# Shaping a minibinder against a beta-barrel assembly-enhancing protease

An arginine stands between a hydrophobic patch and a polar stretch on a helix of the target, a beta-barrel assembly-enhancing protease from Eubacteriales, whose sequence here may represent a single domain. The binder is a 67-residue, three-helix protein modelled against this surface. All structures and binding outcomes here are computed, with no experimental measurement behind them.

Target sequence: MANIFETSIDLLIGMDAIRAEETRYNIHKTANDFLHNGDYQSAEKTYRDALLIYPNKPGMILGLASVLALNDKSEEAIELMEKGLPLSINEKQKSTIRATLCFLYLKCGKIEKAKKLASELPHKRESREVIQPLIVKGIDISEININIKHIVLGI

Starting binder: SLEGLKALFIREGRLLLNQVRDEELKKIVKRFIKDIENSKSEEEVLANTMRFLKEYLKEMRKFPFHD

Structure prediction before any mutation:
Amino acid sequence: MANIFETSIDLLIGMDAIRAEETRYNIHKTANDFLHNGDYQSAEKTYRDALLIYPNKPGMILGLASVLALNDKSEEAIELMEKGLPLSINEKQKSTIRATLCFLYLKCGKIEKAKKLASELPHKRESREVIQPLIVKGIDISEININIKHIVLGI
Amino acid sequence: SLEGLKALFIREGRLLLNQVRDEELKKIVKRFIKDIENSKSEEEVLANTMRFLKEYLKEMRKFPFHD
Repeated sequence: MANIFETSIDLLIGMDAIRAEETRYNIHKTANDFLHNGDYQSAEKTYRDALLIYPNKPGMILGLASVLALNDKSEEAIELMEKGLPLSINEKQKSTIRATLCFLYLKCGKIEKAKKLASELPHKRESREVIQPLIVKGIDISEININIKHIVLGI
Repeated sequence: SLEGLKALFIREGRLLLNQVRDEELKKIVKRFIKDIENSKSEEEVLANTMRFLKEYLKEMRKFPFHD
């Protein structure tokens, strides 16, 4: 067995790191609970308060933008997603932001921005496969809203 | 000592449990505390803690916005 003392210290550091992550995770959980209850105002407030504490966390920016998108405030959601994208170093998060932006651009009639962003995706993603037919077949707002909800709420 | 090490990680688990709101994460923390209580060696305490950390992080990372 490796040194029990050294291993114990490493694991305690790991436990402390998890507790710090849990604080931020609880913010998302709280906001998500409000969204499931249809309380968009409380979800928005949750993320705006969180951004006072974590102004550079792309997950908080994305969370707020997602609430705004679900509450039909698409232009403000676009602004926040565009702000958050260069701050993200997480490829999974970048992909989520890009997919959401494509749908928001389509919803707001910004077809050329949606096409350009979709063409820049580095891989064939579920969102890309959905977005391309919408561009070709025409815009279906109901389908766009369903896809935004799937991305934001995890269904 | 074994009992000292157990008390240390049980305390850490209980602190986390008081914080957690997600039911799946709560289940993982409760299981961890029980596994530490039932550990019969220092090596077993550390192994159970490593398994817990991996399981907990995997569950948190299922949420797309978490960073």

That arginine is the target's Arg19. The starting binder lies along the target from Ile4 to Asn32, and its C-terminal tail reaches toward target Gly59 and Gln93. Substitutions always refer to the binder. Each candidate is built from and compared with the template, the best design so far.

## 1. L53Q

Binder Leu53, in helix 3, rests against target Gly14, Met15 and Ile18. Changing it to glutamine gives a predicted gain, and this candidate becomes the template. Gln53 keeps those contacts and adds a hydrogen bond to the backbone of target Leu11, although binder Phe32 leaves target Met15. Glutamine probably suits the spot because its methylenes can cover hydrophobic surface while its amide reaches the main chain.

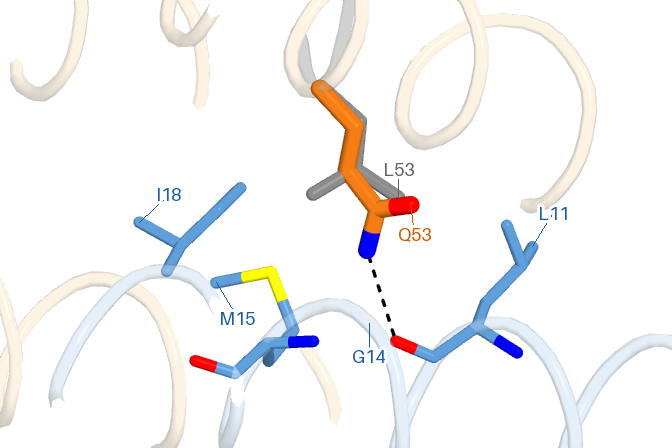
L53Q beside target Leu11, Gly14, Met15 and Ile18, with the old side chain gray, the new one orange and target residues blue. Dashes in these pictures mark polar contacts in a single prediction; a bond that most other predictions lack is treated as absent in the text.

## 2. E12P + R61M

Binder Glu12, in helix 1, touches target Leu12 and Met15 and forms a salt bridge with Arg19, close to the like-charged Asp16. Binder Arg61, in helix 3, pairs with target Glu21 and hydrogen-bonds through its backbone to Lys92. The predicted loss is large. The complex cannot be modelled with confidence, so new contacts are unknown. Both charges are removed and proline tends to disrupt helices, but the substitutions cannot be judged separately.

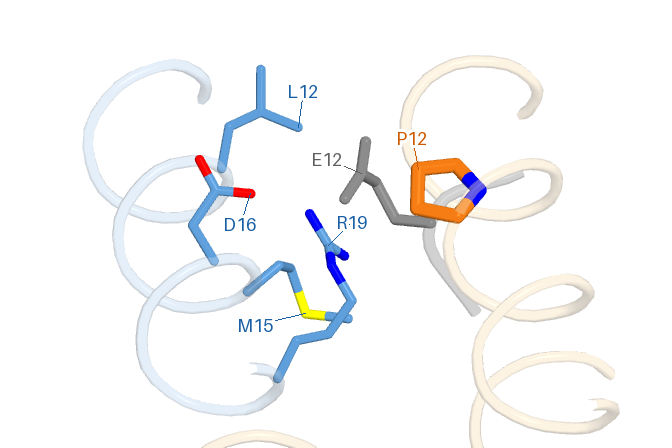
E12P laid onto the template's pose, near target Leu12, Met15, Asp16 and Arg19.

## 3. T49V

Binder Thr49, in helix 3, contacts target Leu11. With valine there, predicted binding is essentially unchanged, and the template stays. Val49 makes the same contact, and binder Phe9 picks up target Met15. The two side chains have nearly the same shape, which suggests that the hydroxyl matters little.

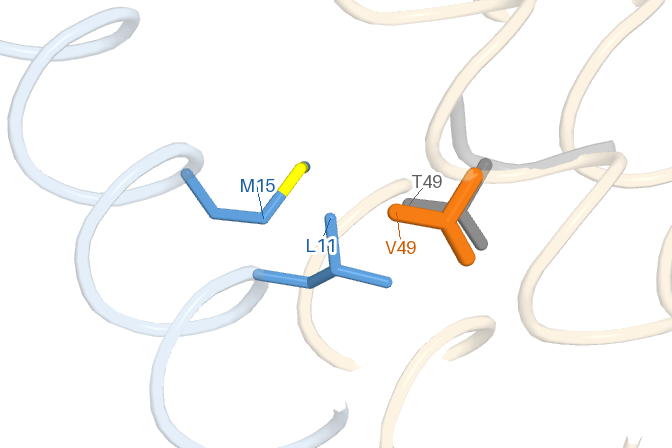
T49V with target Leu11 and Met15.

## 4. E12F + Q53N

This candidate replaces the binder's Glu12, partner of target Arg19, and shortens its Gln53, which bonds to the target Leu11 backbone. The modelled interface deteriorates sharply. Phe12 still covers target Leu12 and Met15 but cannot form the salt bridge, while Asn53, apparently too short, has no consistent contact with the target. Either change could account for the result.

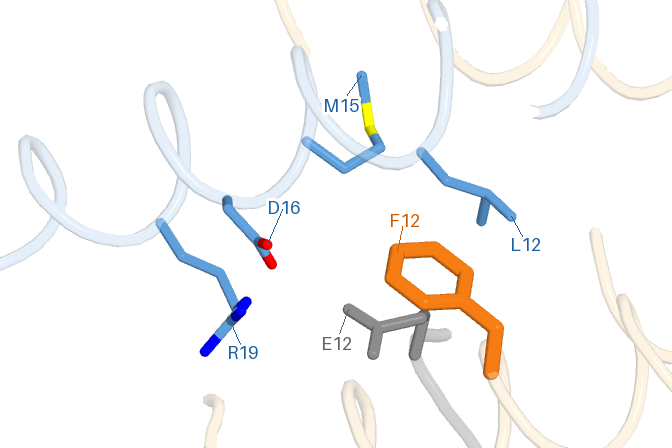
E12F among target Leu12, Met15, Asp16 and Arg19.

## 5. F9L

The ring of binder Phe9, in helix 1, lies on target Leu11 and Leu12. The leucine version is expected to be a weaker binder. Leu9 only grazes target Leu12 and Met15, and binder Glu12 loses its contact with target Leu12. Hydrophobicity alone seems insufficient here, with the reach and breadth of the ring needed to cover the patch.

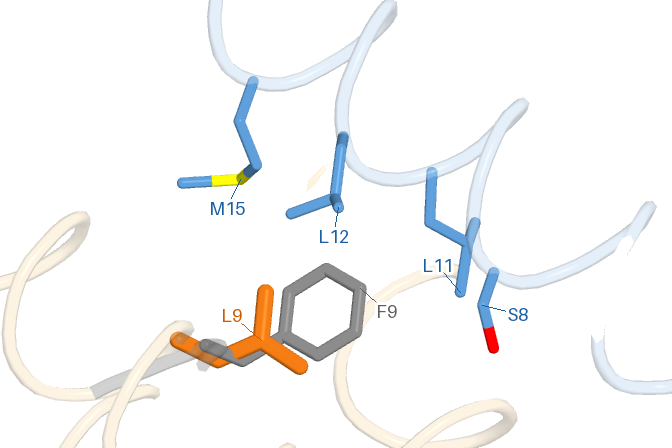
F9L near target Ser8, Leu11, Leu12 and Met15.

## 6. E12V

Valine alone now replaces binder Glu12, which spans target Leu12, Met15 and Arg19. The predicted effect is strongly negative. Val12 settles against target Leu11 and Leu12, the salt bridge disappears, and contacts shift along binder helix 1. Avoiding the like charge of target Asp16 evidently fails to compensate for losing the link to Arg19.

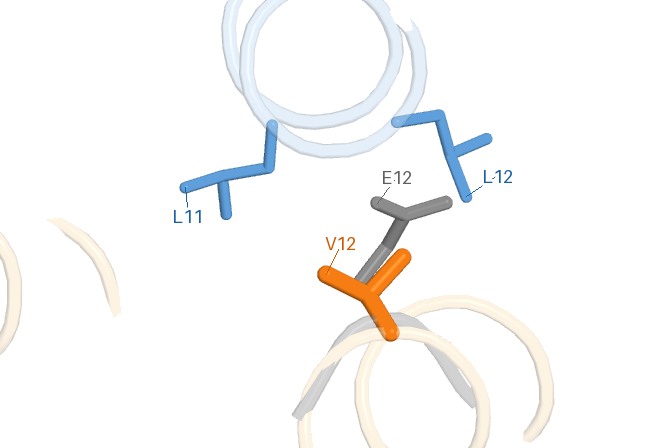
E12V with target Leu11 and Leu12, the old binder laid onto the new pose.

## 7. E12G

Glycine removes the side chain of binder Glu12, which lies over target Leu12 and Met15 and pairs with Arg19. This candidate is expected to be a much weaker binder. Gly12 makes no lasting contact, and binder Leu16 comes away from target Ile18 and Glu22. Glycine can also loosen a helix, but every replacement tested here lacks the carboxylate, so the missing salt bridge is the likeliest common cause.

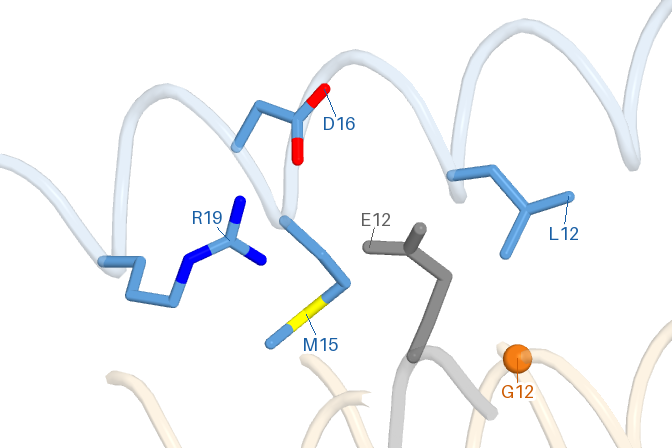
E12G facing target Leu12, Met15, Asp16 and Arg19.

## 8. L25V

Binder Leu25, in helix 2, leans on target Tyr25. Shortening it to valine is neutral in the prediction, and the template is retained. Val25 merely brushes target Glu22. Binder Asp22 loses its contact with target Tyr25 and its salt bridge to Lys29, while binder Arg21 gains contact with that lysine. This part of the interface appears able to rearrange at little cost.

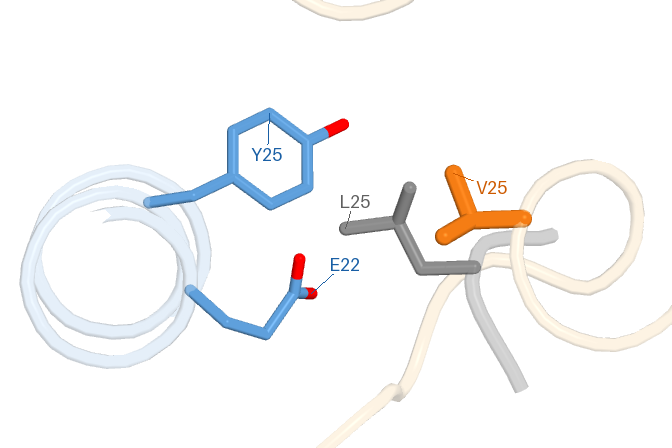
L25V beside target Glu22 and Tyr25.

## 9. D67H

The binder's last residue, Asp67, hydrogen-bonds to target Gln93 and the backbone of Gly59. Histidine brings a predicted loss. His67 makes only glancing contact with target Leu62 and Val152, and binder Phe63 separates from target His28. A small acidic side chain probably fits the polar groups around the tail better than a ring does.

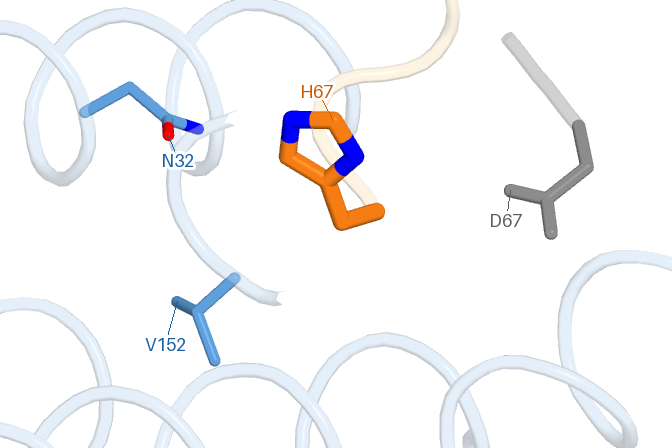
D67H with target Asn32 and Val152, the old binder laid onto the new pose.

## 10. F63I + H66K

In the binder's tail, Phe63 touches target Tyr25, His28 and Asn32, while His66 contacts Tyr25 and hydrogen-bonds to Glu21. With both replaced, the modelled interface deteriorates. Ile63 retains only target Tyr25, and Lys66 finds no stable partner, although its charge might have suited target Glu21. The tail seems less well seated, but neither substitution is isolated as the cause.

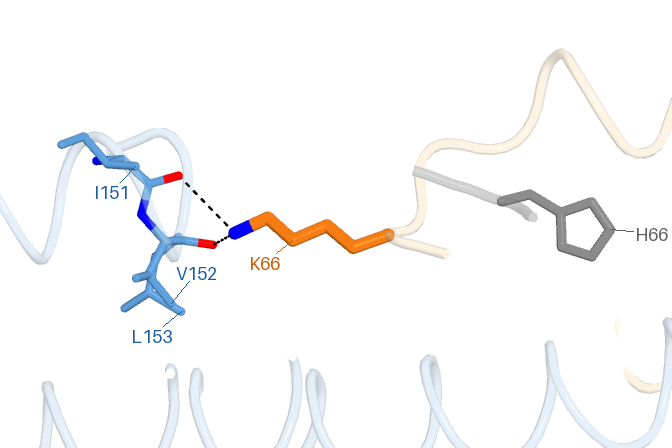
H66K with target Ile151, Val152 and Leu153, the old binder laid onto the new pose.

## 11. L5V

Binder Leu5, early in helix 1, just skims target Ile4 and Ser8. Valine produces no appreciable predicted change, so the template stands. Val5 has no regular contact with the target, and the original contact was probably too marginal to matter.

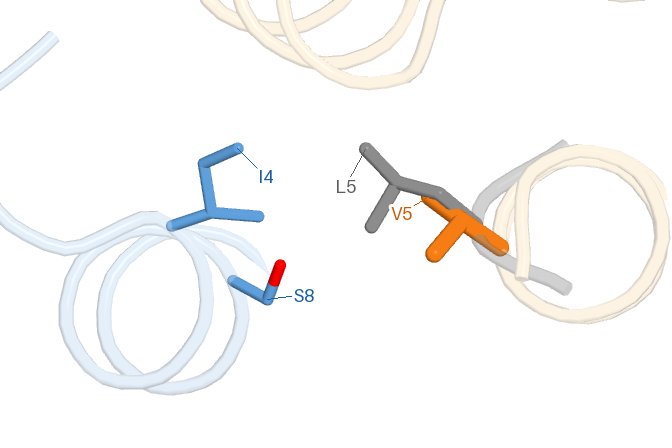
L5V near target Ile4 and Ser8.

## 12. R21T

Binder Arg21, in the loop after helix 1, lies along target Asn26 and hydrogen-bonds to Thr30. The predicted effect of threonine is negative. Thr21 sits at the edge of contact with target Glu22, Asn26 and Lys29, and the bond to Thr30 is gone. Some tail contacts also lapse. Threonine can hydrogen-bond too, but it likely lacks the length to cross this gap.

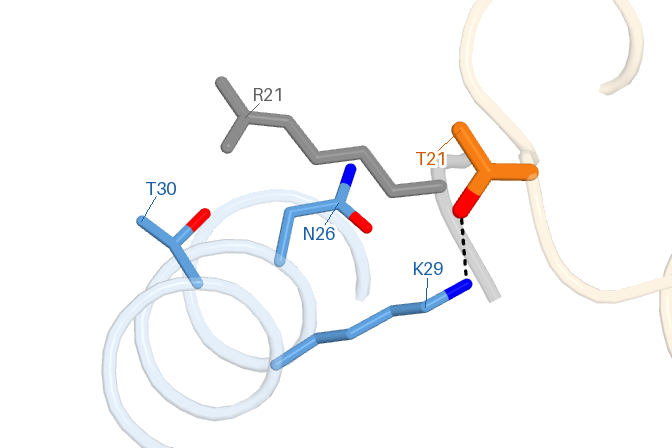
R21T opposite target Asn26, Lys29 and Thr30.

## 13. V20T + F63N

Binder Val20, in the loop after helix 1, touches target Glu22, and binder Phe63 covers target Tyr25, His28 and Asn32. The modelled interface improves, and the pair joins L53Q in the new template. Thr20 stays on target Glu22, while Asn63 keeps only Tyr25. Binder Asp67 gives up its earlier hydrogen bonds and forms a salt bridge with target Arg24, despite coming near Glu21, with a main-chain bond to Gly59.

Threonine may suit an acidic neighbour better than valine, or the smaller asparagine may let the tail settle differently. Neither is tested alone, so the gain belongs to the pair.

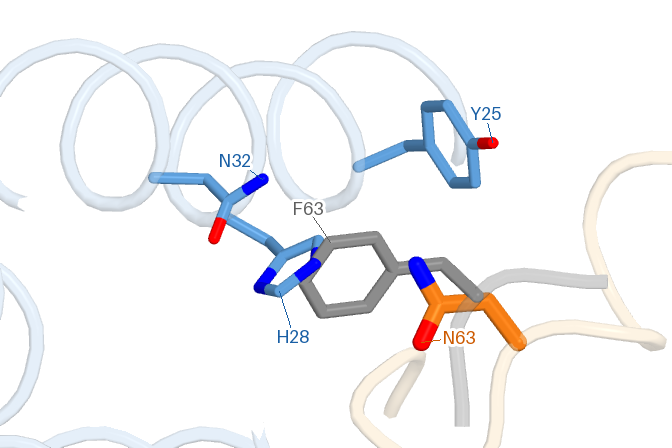
F63N with target Tyr25, His28 and Asn32.

## 14. R61F

Phenylalanine replaces binder Arg61, which forms a salt bridge with target Glu21. Predicted binding holds level, and the template is kept. Phe61 rests against the same glutamate, while binder Asp67 trades target Arg24 for a backbone bond to Lys57. The Arg61 salt bridge appears dispensable when other contacts can take its place.

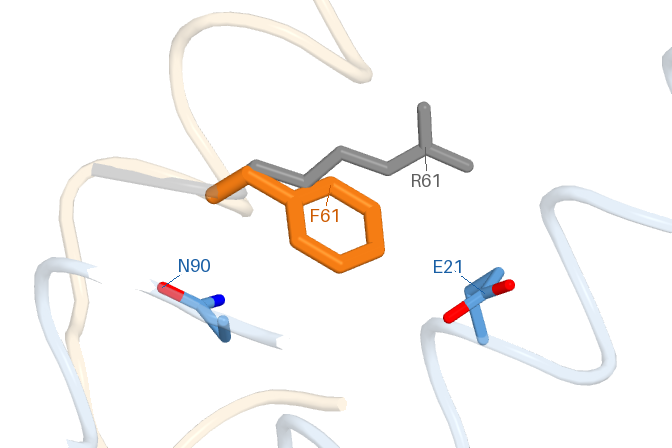
R61F with target Glu21 and Asn90.

## 15. R61Q + D67W

Binder Arg61 pairs with target Glu21, and binder Asp67 with target Arg24. Replacing both yields a predicted loss. Gln61 has no persistent contact, whereas Trp67 spreads across target His28, Gly59, Leu62, Gly63, Ser66, Gln93 and Thr96. That broad coverage may not repay the polar interactions it displaces, though the share of each substitution is unknown.

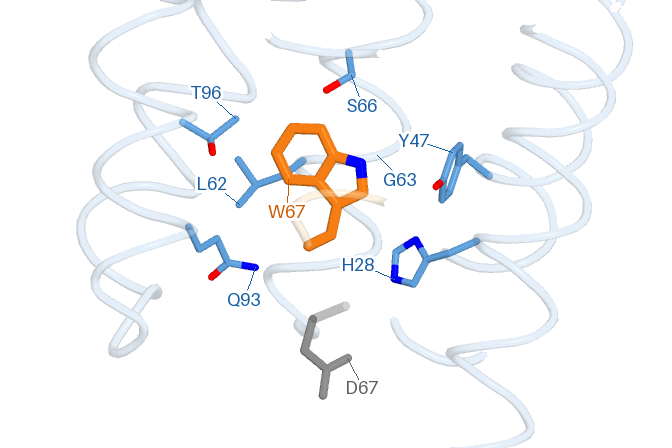
D67W among target His28, Tyr47, Leu62, Gly63, Ser66, Gln93 and Thr96, the old binder laid onto the new pose.

## 16. E42W + Y56W

In binder helix 3, Glu42 touches target Ile4, while Tyr56 contacts Ile18 and hydrogen-bonds to Glu22. Tryptophan at both positions leaves the prediction about where it was, and neither is carried forward. Trp42 stays on target Ile4, and Trp56 covers Ile18, Glu21 and Glu22 without the hydrogen bond. Neighbouring binder residues Glu43, Leu57 and Met60 lose contacts, so the larger rings may simply redistribute the packing.

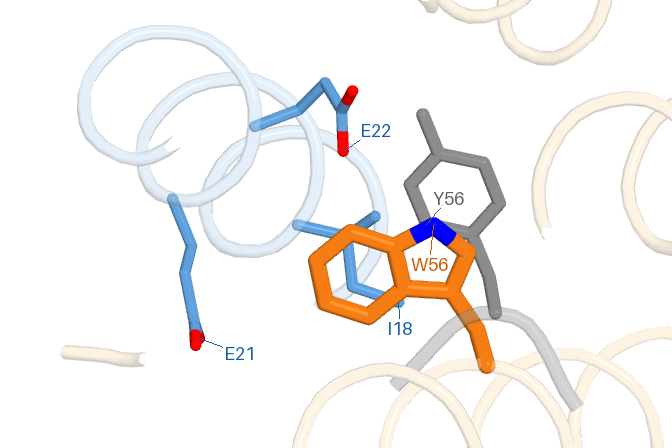
Y56W against target Ile18, Glu21 and Glu22.

## 17. K62Y + P64I

Binder Lys62, at the end of helix 3, bonds through its backbone to target Lys92. Binder Pro64 touches that lysine and makes a backbone bond to target Gln93. The predicted effect is negligible, leaving the template in place. Tyr62 scarcely reaches target Lys92, while Ile64 keeps the proline's contacts and adds Thr96. Binder Gln19 loses its bond to target Thr23, so gains and losses may cancel.

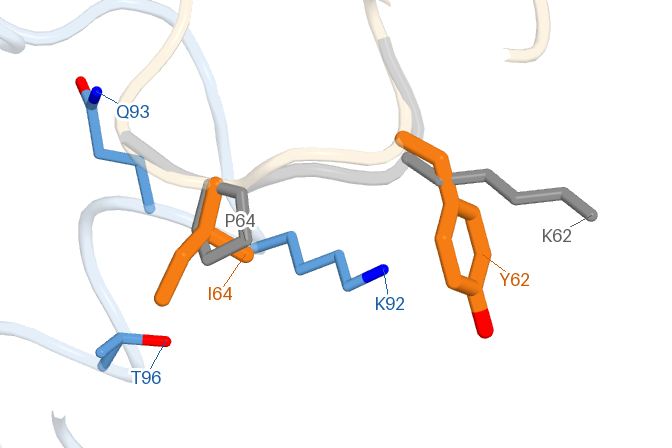
K62Y + P64I near target Lys92, Gln93 and Thr96.

## 18. D67F

Binder Asp67 forms a salt bridge with target Arg24 and a main-chain bond with Gly59. With phenylalanine, the design is expected to be a weaker binder. Phe67 keeps only the main-chain bond, and binder Arg61 and Lys62 lose their links to target Glu21 and Lys92. As with histidine and tryptophan, a ring seems a poor exchange for aspartate's polar interactions.

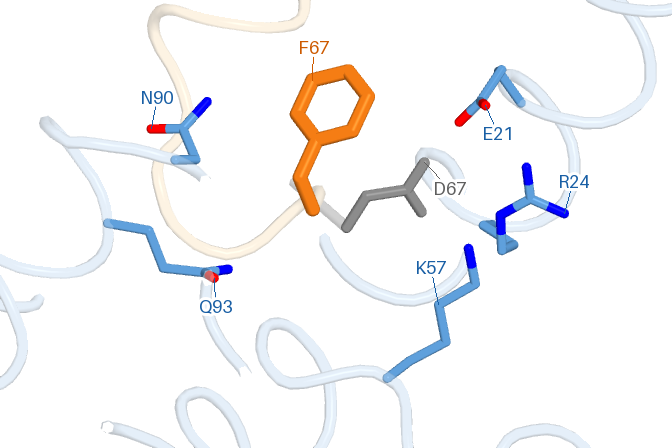
D67F with target Glu21, Arg24, Lys57, Asn90 and Gln93.

## The final design

The best design is candidate 13, carrying L53Q + V20T + F63N. It shows a large predicted gain over the start, and its interface is modelled with confidence.

Final binder: SLEGLKALFIREGRLLLNQTRDEELKKIVKRFIKDIENSKSEEEVLANTMRFQKEYLKEMRKNPFHD

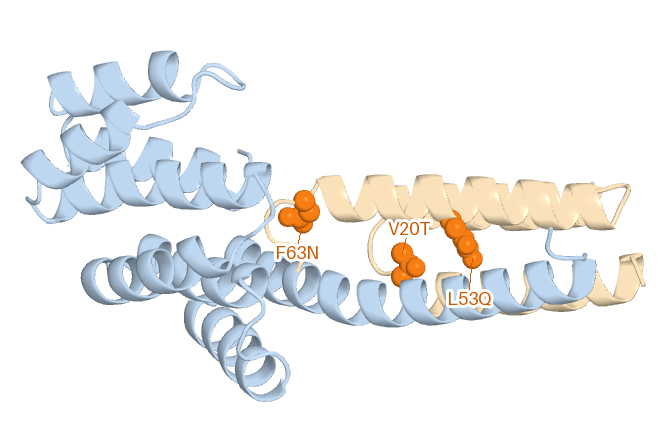
The final complex, with the target pale blue, the binder pale orange and the side chains that differ from the start as orange spheres.

## What this target wants

The predictions favor a binder that covers the target's Leu11, Leu12, Met15 and Ile18 patch while meeting the polar groups around it. The clearest preference is for glutamate at binder position 12, opposite target Arg19. They also favor a broad aromatic ring at binder position 9, glutamine at 53 to reach the target Leu11 backbone, a long hydrogen-bonding side chain at 21 for target Thr30, and aspartate at 67. Binder Thr20 and Asn63 are favored as a pair, and His66 is worth keeping on less direct evidence.

Binder positions 5, 25, 49 and 61 each tolerate a substitution without a predicted gain, as do the pairs 42 with 56 and 62 with 64. The predictions argue against removing the acid at 12, shortening the side chains at 9 or 21, and placing a ring at 67. On this surface, well-placed polar contacts appear to be worth more than added hydrophobic bulk.